The binder covers a mostly helical face of SKP1-like protein 1A from Rosa, along with neighbouring loops. This surface mixes hydrophobic side chains with charged and polar ones. The binder is a nanobody, numbered sequentially along its chain rather than by an antibody scheme.

Target sequence: MSIVFKLKSSDNETFEVEEAAALLSETIKSSSSTEITVPNVKAEILGKVVEWCNKHAESEGTKDQLIKEWDAEFVSVDQHVLFKLITAADYLQIKELVDQLTQRVGDMIKAKTFKTVEMTYPMFNVEREVQEELKSLGF

Starting nanobody: EVQLVESGGGLVQPGGSLRLSCVGSGRTLSTYDVGWYRQAPGQEPEFLARIFPRGLTIYADSVKGRFTISRDLAKSTVYLQMDYLKPEDTAVYYCNAFDADIDEDAWGQGTQVTVSS

Backbone model:
């Protein structure tokens, strides 16, 4: 009989996670409950983390090219989603996932694709054309 | 909505140190990840470091070992300690706060750092 964990997002969605996937989280391992509320993590993001855990639990002991390609696609998300995933994976203490996500940030920085989110300056009264250029550069 | 104010910039000689502060008001920073960026004249903005709500930090390779991000949540402040400063570090430095739960993204006004002999 397998133990099923219930992870609850900050917007009250529940994810049922089989024991092998759930225990990839050190936070869950150290919990005295099979129902864990993950603070400040909405359902979309928690769902992605659960998907990663399921994939890696079913691939336990097999680190082949297929899982590497899956992981590469998993981290190919926009910058805010990446930050949300880092926050969630860090809360759940899923070390391999944190390492993959932070590596992705590093890769984006090296490739100069890690842009600031649209910036707003208090003195941002430049001409519209300049403002559009700043936005395209991550200002 | 959180409001951010950077301070601590100024003129420093090469090899010197500065500590920048990013003070948040309106909301506590406890649920925000906070990052430091800089922009030199004629350059694209550059990511430097970020600290996440549980204390995880990430750094750009260009500043790793010289810059240290830290925080004091009781003072609603995030710091950037900058050591061994070089003329290439001359820029306006900005802090950014992002709350993943409410999708709030806020920027400070910036603080000028000038490294010159």

All structures and binding effects here are computed estimates that experiments would have to confirm. Each design makes substitutions in the current lead, which is initially the starting nanobody.

## Design 1: position 98

Q: Does phenylalanine 98 to valine, in CDR3, leave predicted binding better or worse than the current lead's?

A: Neither; it looks about equal. The binder's Phe98 rests against target His80 and Lys84, whereas valine makes no lasting contact. Binder Asp103 gains a salt bridge to target Lys42. The aromatic ring seems dispensable, but the lead stays.

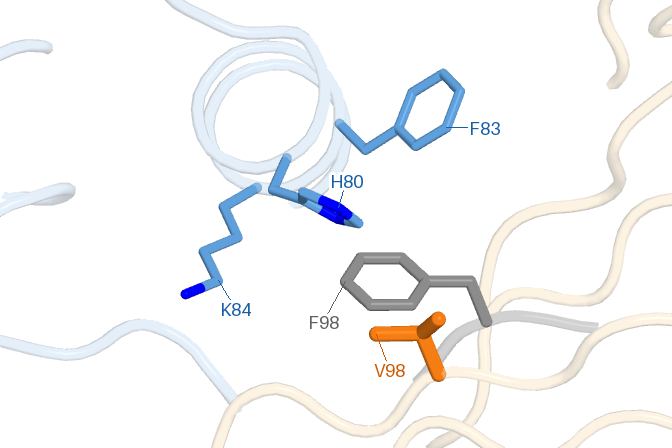
Phenylalanine 98 to valine near target His80, Phe83 and Lys84, with the old side chain gray, the new one orange and target residues blue. Throughout, dashed lines are the polar contacts of just the one model drawn; the text goes by what most predictions agree on, which may be fewer bonds.

## Design 2: positions 58 and 105

Q: True or false: isoleucine 58 to tryptophan in CDR2, with aspartate 105 to tyrosine in CDR3, weakens predicted binding.

A: True, by a wide margin. In the lead, Ile58 lies against target Thr102 and Val105, and Asp105 hydrogen-bonds to target His80. The variant yields no reliable docked structure. Either bulky ring might crowd the interface, but their effects cannot be separated.

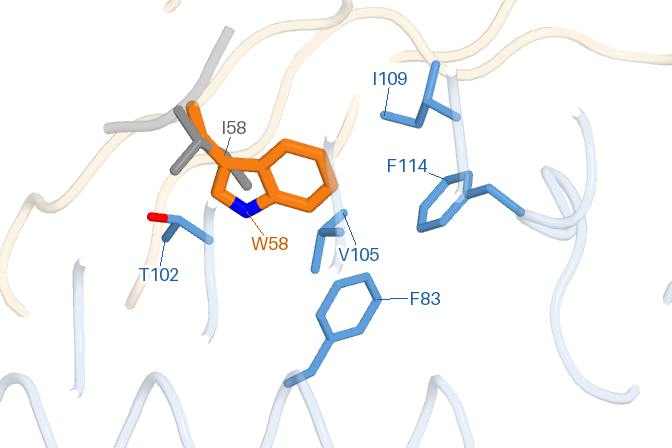
Isoleucine 58 to tryptophan among target Thr102, Val105 and Ile109.

## Design 3: position 101

Q: Is aspartate 101 to glutamine, in CDR3, bad news for predicted binding?

A: No, it is neutral news, and the lead stays. Both side chains hydrogen-bond to target Ser10 and touch target Asn40, and the backbone hydrogen bond with target Lys42 persists. These target loops apparently do not require a negative charge here.

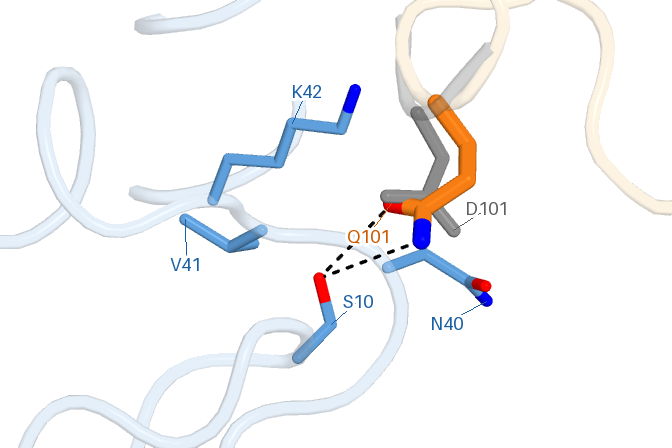
Aspartate 101 to glutamine beside target Ser10, Asn40 and Lys42.

## Design 4: position 56

Q: Which word fits predicted binding after leucine 56 to threonine in CDR2: stronger or weaker?

A: Weaker. Leucine touches target Asp90 and Val98, while threonine hydrogen-bonds to Asp90 but leaves Val98. Binder Arg54 adds hydrogen bonds, and binder Pro53 loses target Thr87. The new polar contacts probably fail to repay the lost hydrophobic packing.

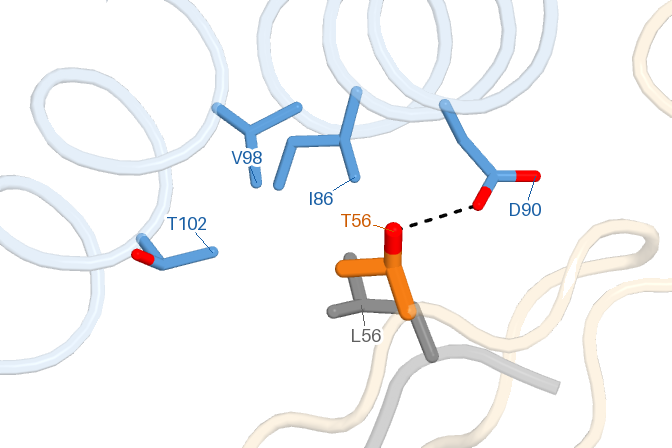
Leucine 56 to threonine near target Ile86, Asp90 and Val98.

## Design 5: position 33

Q: Is predicted binding better after aspartate 33 to arginine in CDR1, or not?

A: It is far worse. The binder's Asp33 only grazes target Phe83, yet with arginine the complex cannot be placed with confidence. A long, positive side chain may lack room against this helix, which also carries the target's positive Lys84.

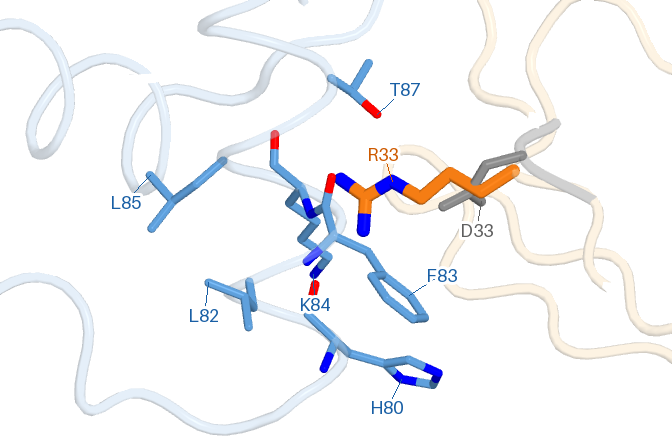
Aspartate 33 to arginine, overlaid on the earlier pose, near target Phe83, Lys84 and Thr87.

## Design 6: position 98

Q: Does phenylalanine 98 to asparagine leave modelled binding better or worse?

A: Better, and this becomes the current lead. Like valine, asparagine gives up the ring's packing on target His80 and Lys84 without forming a stable replacement. Binder Arg54 gains a hydrogen bond to the backbone of target Asp90. A polar residue may suit these polar neighbours, though its own contacts do not explain the gain.

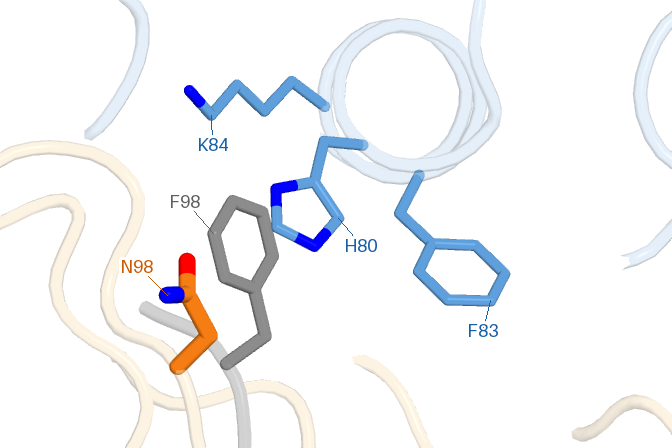
Phenylalanine 98 to asparagine near target His80, Phe83 and Lys84.

## Design 7: position 100

Q: True or false: alanine 100 to glycine, in CDR3, is predicted to bind less tightly than the current lead.

A: False; it is predicted to bind more tightly and takes the lead. Both residues merely brush target Asn40, Lys42 and Lys84. However, binder Asn98 and the backbone of binder Ile102 now hydrogen-bond to target Lys84, replacing its salt bridge with binder Asp103. Binder Arg54 also reaches target Gln93, while binder Tyr37 leaves target Thr116. Glycine's flexibility plausibly lets the loop settle more comfortably.

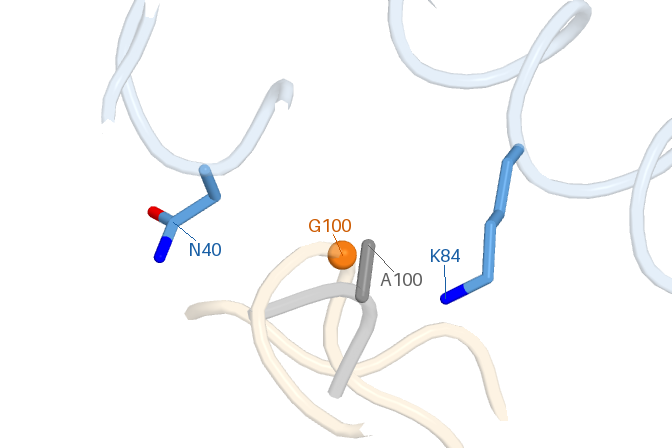
Alanine 100 to glycine near target Asn40 and Lys84.

## Design 8: position 101

Q: Is aspartate 101 to serine bad news for modelled binding?

A: Yes, it suffers. In the lead, Asp101 hydrogen-bonds to target Ser10 and Asn40, but serine keeps only the backbone bond with target Lys42. Binder Asp99 and Ile102 also lose hydrogen bonds, to target Asn40 and Lys84 respectively. Since glutamine is tolerated, short reach is a likelier cause than lost charge.

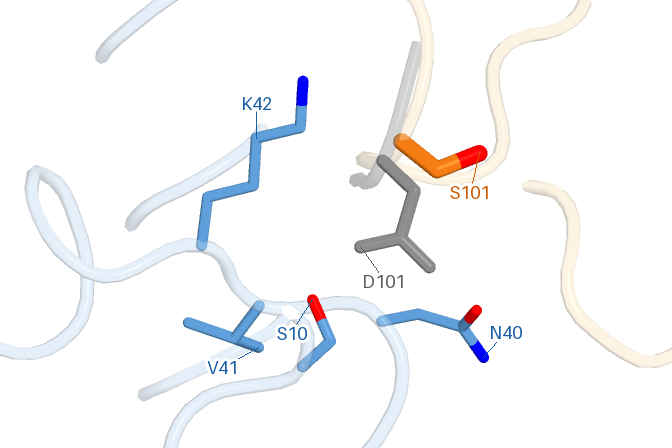
Aspartate 101 to serine beside target Ser10, Asn40 and Lys42.

## Design 9: position 31

Q: With threonine 31 to alanine in CDR1, is predicted binding stronger or weaker?

A: Weaker. Threonine sits against target Asn40, which alanine scarcely reaches. Binder Asp99 and Asp101 lose their hydrogen bonds to that asparagine, and binder Ile102 loses its bond to target Lys84. Threonine may help position the target loop for CDR3.

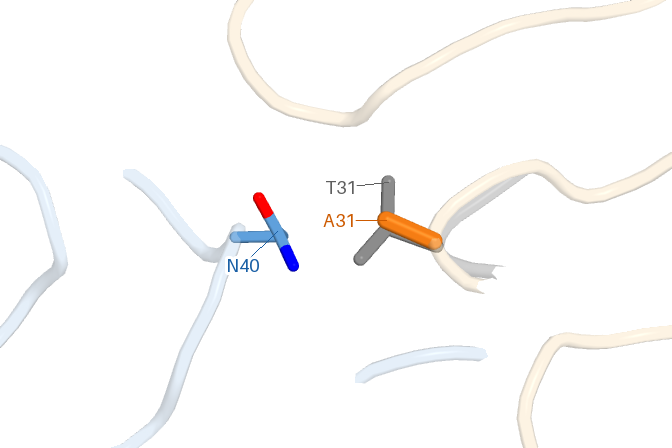
Threonine 31 to alanine beside target Asn40.

## Design 10: positions 33 and 101

Q: Is computed binding better after aspartate 33 to threonine plus aspartate 101 to serine, or not?

A: No, it is worse. Binder position 33 stays marginal, skimming target Thr87 but no longer Phe83. Ser101 keeps none of aspartate's hydrogen bonds to the target loops, and binder Asn98 and Asp99 lose theirs. Serine alone is already unfavorable, so threonine's share is unclear.

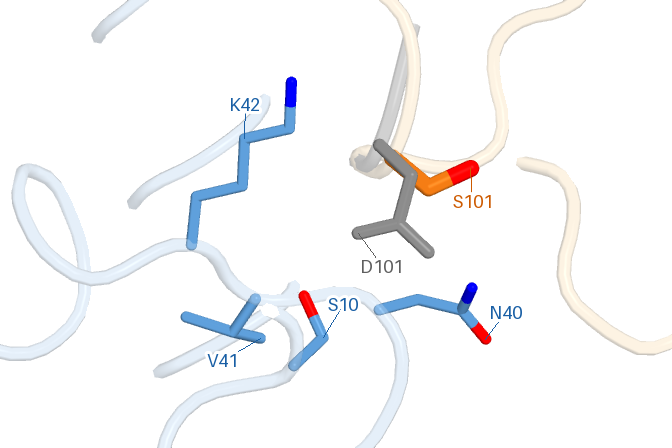
Aspartate 101 to serine, one of the two substitutions, near target Ser10, Asn40 and Lys42.

## Design 11: positions 33 and 102

Q: Does aspartate 33 to isoleucine, with isoleucine 102 to leucine in CDR3, leave predicted binding better or worse?

A: Much worse. The lead's Asp33 lightly touches target Phe83 and Thr87, and its Ile102 backbone hydrogen-bonds to target Lys84. The variant has no dependable bound arrangement to compare. Position 33 is suspect, given the arginine result, but neither substitution is isolated.

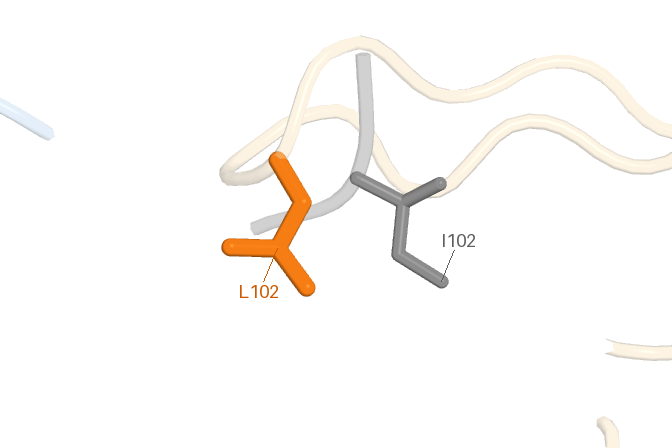
Isoleucine 102 to leucine, with no target residue close enough to draw.

## Design 12: position 33

Q: True or false: aspartate 33 to leucine lowers predicted affinity.

A: True, and sharply. Leucine turns a glancing contact with target Phe83 into real packing, and binder Asp101 now rests on target Lys42. But binder Asn98 loses its hydrogen bond to target Lys84, and binder Asp99 and Asp101 lose theirs to target Asn40. Aspartate may support the arrangement of CDR3 in a way that a hydrophobic contact cannot replace.

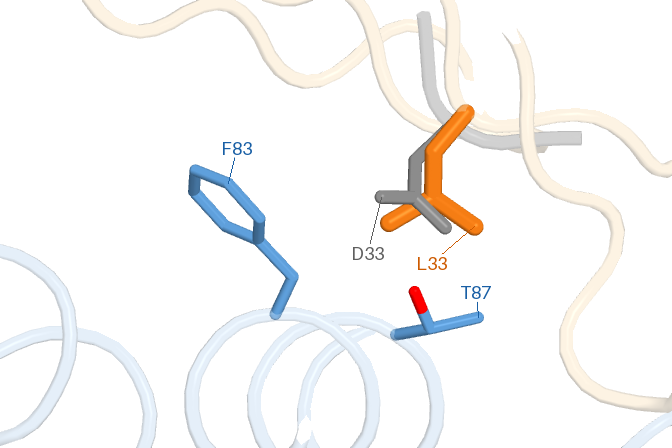
Aspartate 33 to leucine near target Phe83 and Thr87.

## Design 13: positions 50 and 56

Q: Is arginine 50 to threonine with leucine 56 to arginine, both in CDR2, bad news for predicted binding?

A: Yes, it falls. Thr50 still touches target Phe83. Arg56 keeps leucine's packing on target Asp90, adds a salt bridge to it and reaches target Val98. Meanwhile, binder Asn98 and Asp103 lose their links to target Lys84 and Lys42 respectively. Those losses may outweigh the new charge pair, but neither substitution can be singled out.

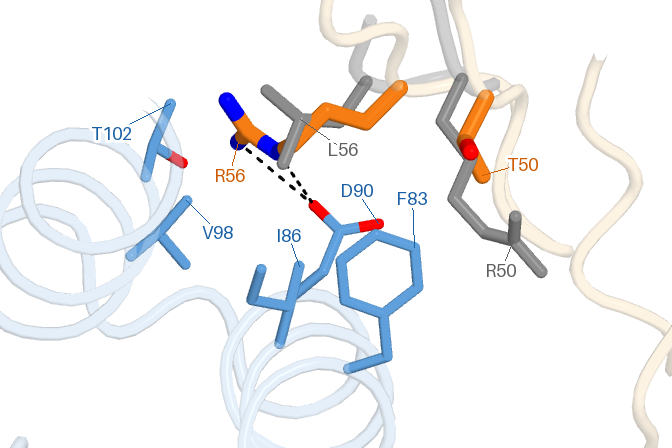
Arginine 50 to threonine and leucine 56 to arginine near target Phe83, Asp90 and Val98.

## Design 14: position 31

Q: Which describes modelled binding after threonine 31 to tyrosine: stronger or weaker?

A: Far weaker. Tyrosine keeps threonine's packing on target Asn40 and adds a backbone hydrogen bond, while binder Asp103 regains its salt bridge to target Lys84. Yet binder Asn98 and Ile102 lose their hydrogen bonds to that lysine, and binder Asp101 loses its bond to target Asn40. With alanine also unfavorable, this position seems to need an intermediate size.

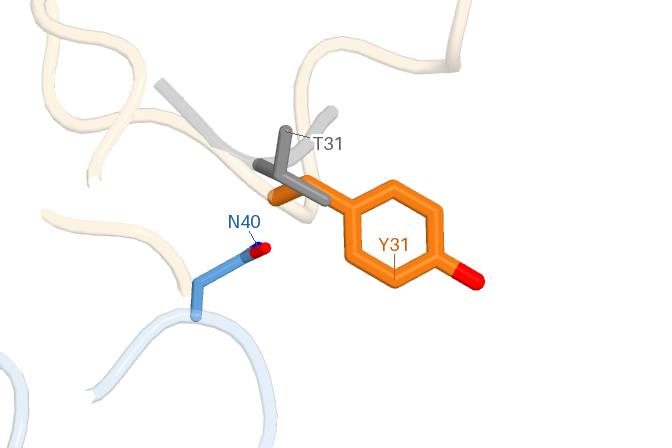
Threonine 31 to tyrosine beside target Asn40.

## Design 15: positions 98 and 101

Q: Is predicted binding better after asparagine 98 to glutamate plus aspartate 101 to methionine, or not?

A: Better, yes, and this becomes the current lead. Where asparagine hydrogen-bonds to target Lys84, Glu98 forms a salt bridge, and it also touches and hydrogen-bonds to target His80. Met101 trades aspartate's hydrogen bonds for packing across target Ser10, Asp11, Asn40, Val41 and Lys42. Binder Thr31 gains a backbone bond with target Asn40, while binder Arg54 leaves target Gln93 and binder Ile102 loses its bond to target Lys84. Charge pairing and broader packing could both help, so the credit belongs to the pair.

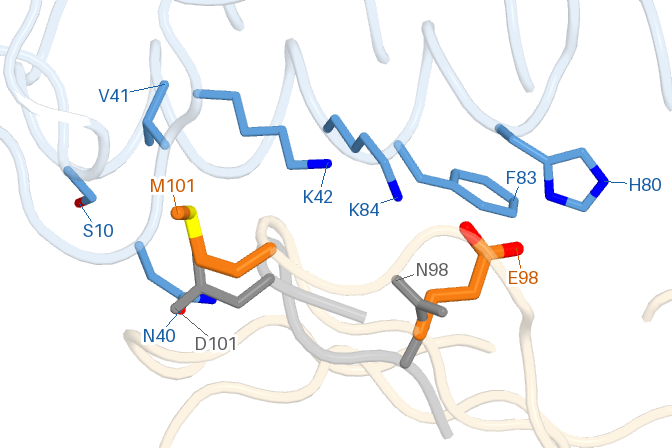
Asparagine 98 to glutamate and aspartate 101 to methionine near target Ser10, Asn40, Lys42, His80 and Lys84.

## Design 16: position 52

Q: Does phenylalanine 52 to tryptophan, in CDR2, leave computed binding better or worse?

A: Neither; it is about level, so the lead stays. Both rings lie on target Phe83 and Ile86. Tryptophan also hydrogen-bonds to that phenylalanine's backbone and touches target Thr87, which binder Pro53 gives up. Binder Pro45 picks up target Thr116. The larger ring seems mainly to redistribute contacts.

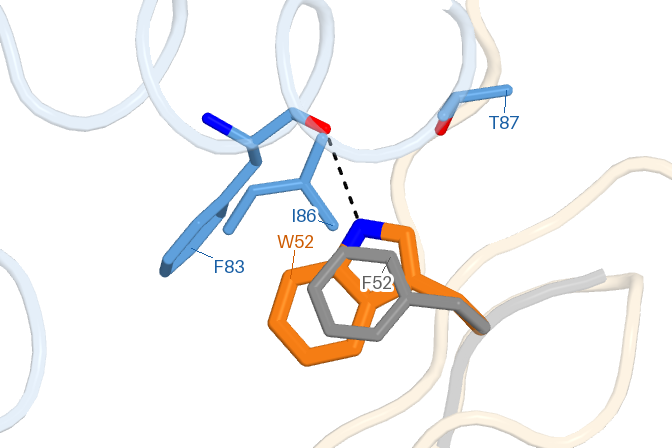
Phenylalanine 52 to tryptophan against target Phe83, Ile86 and Thr87.

## Design 17: position 53

Q: True or false: proline 53 to isoleucine, in CDR2, gives looser predicted binding.

A: True. Isoleucine keeps proline's contact with target Thr87 and extends to target Asn40. Despite new contacts from binder Asp33 and Ala60, packing is lost between binder Thr31, Ile58 and Glu98 and target Asn40, Val105 and His80 respectively. Proline's rigidity may hold CDR2 in a shape that suits the wider interface.

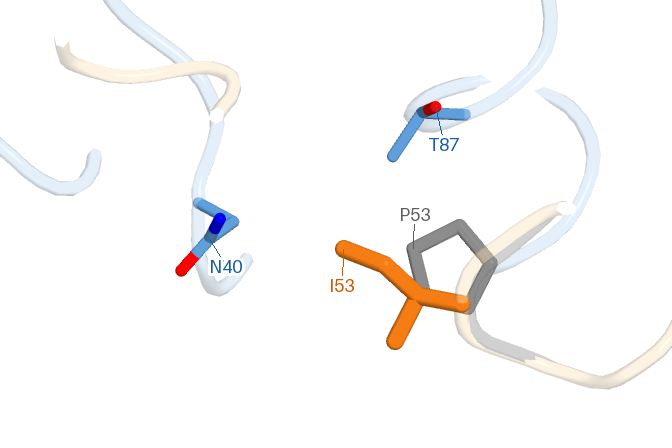
Proline 53 to isoleucine near target Asn40 and Thr87.

## Design 18: positions 98 and 102

Q: Is glutamate 98 to aspartate with isoleucine 102 to methionine bad news for predicted binding?

A: Yes, it drops. The shorter Asp98 keeps the salt bridge to target Lys84 but loses target His80. Met102 makes a backbone hydrogen bond with that lysine, which isoleucine only skims. The binder shifts, gaining contacts through Phe47, Arg54 and Ala60, while its Thr31 and Asp99 let go of target Asn40. Glutamate's reach may matter, though methionine could also cause the shift.

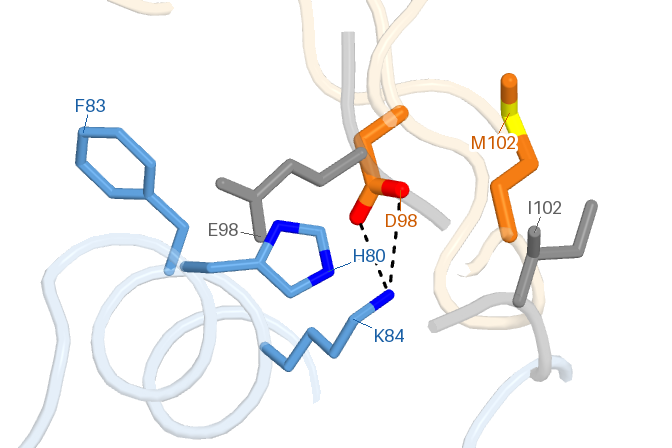
Glutamate 98 to aspartate and isoleucine 102 to methionine near target His80, Phe83 and Lys84.

## The best design and what the target wants

Design 15 is the best overall. It carries phenylalanine 98 to glutamate (by way of asparagine), alanine 100 to glycine and aspartate 101 to methionine. Its interface is modelled with confidence, and its predicted binding is far stronger than the starting nanobody's.

Final nanobody: EVQLVESGGGLVQPGGSLRLSCVGSGRTLSTYDVGWYRQAPGQEPEFLARIFPRGLTIYADSVKGRFTISRDLAKSTVYLQMDYLKPEDTAVYYCNAEDGMIDEDAWGQGTQVTVSS

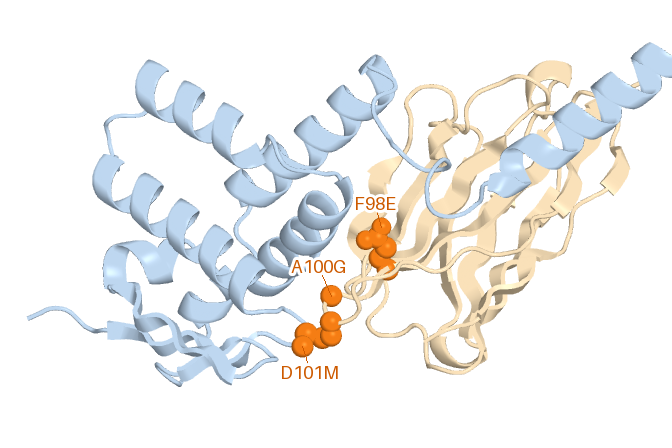
The final complex, with the target pale blue, the binder pale orange and the side chains that differ from the start as orange spheres.

In CDR3, the predictions favor a flexible glycine at 100, together with a glutamate at 98 that reaches target His80 and Lys84 and a long methionine at 101 that spans the loops around target Ser10 and Asn40. That asparagine is also held by binder Thr31 and Asp99.

In CDR2, they favor an aromatic ring at 52 over target Phe83 and Ile86, proline at 53 against target Thr87, and leucine at 56 beside target Asp90. Binder Arg54 pairs with that aspartate, and binder Ile58 covers target Thr102 and Val105. The framework adds contacts that no substitution tests: Phe47 on target Ile109 and Phe114, Asp61 with target Lys110, and Gln39, Pro45, Tyr94 and Trp107 around target Phe124.

The predictions argue against shortening binder position 101 to serine, making Thr31 much smaller or larger, or replacing Asp33, especially with arginine or leucine. Above all, they disfavor gaining a local contact at the expense of the network around target Asn40 and Lys84.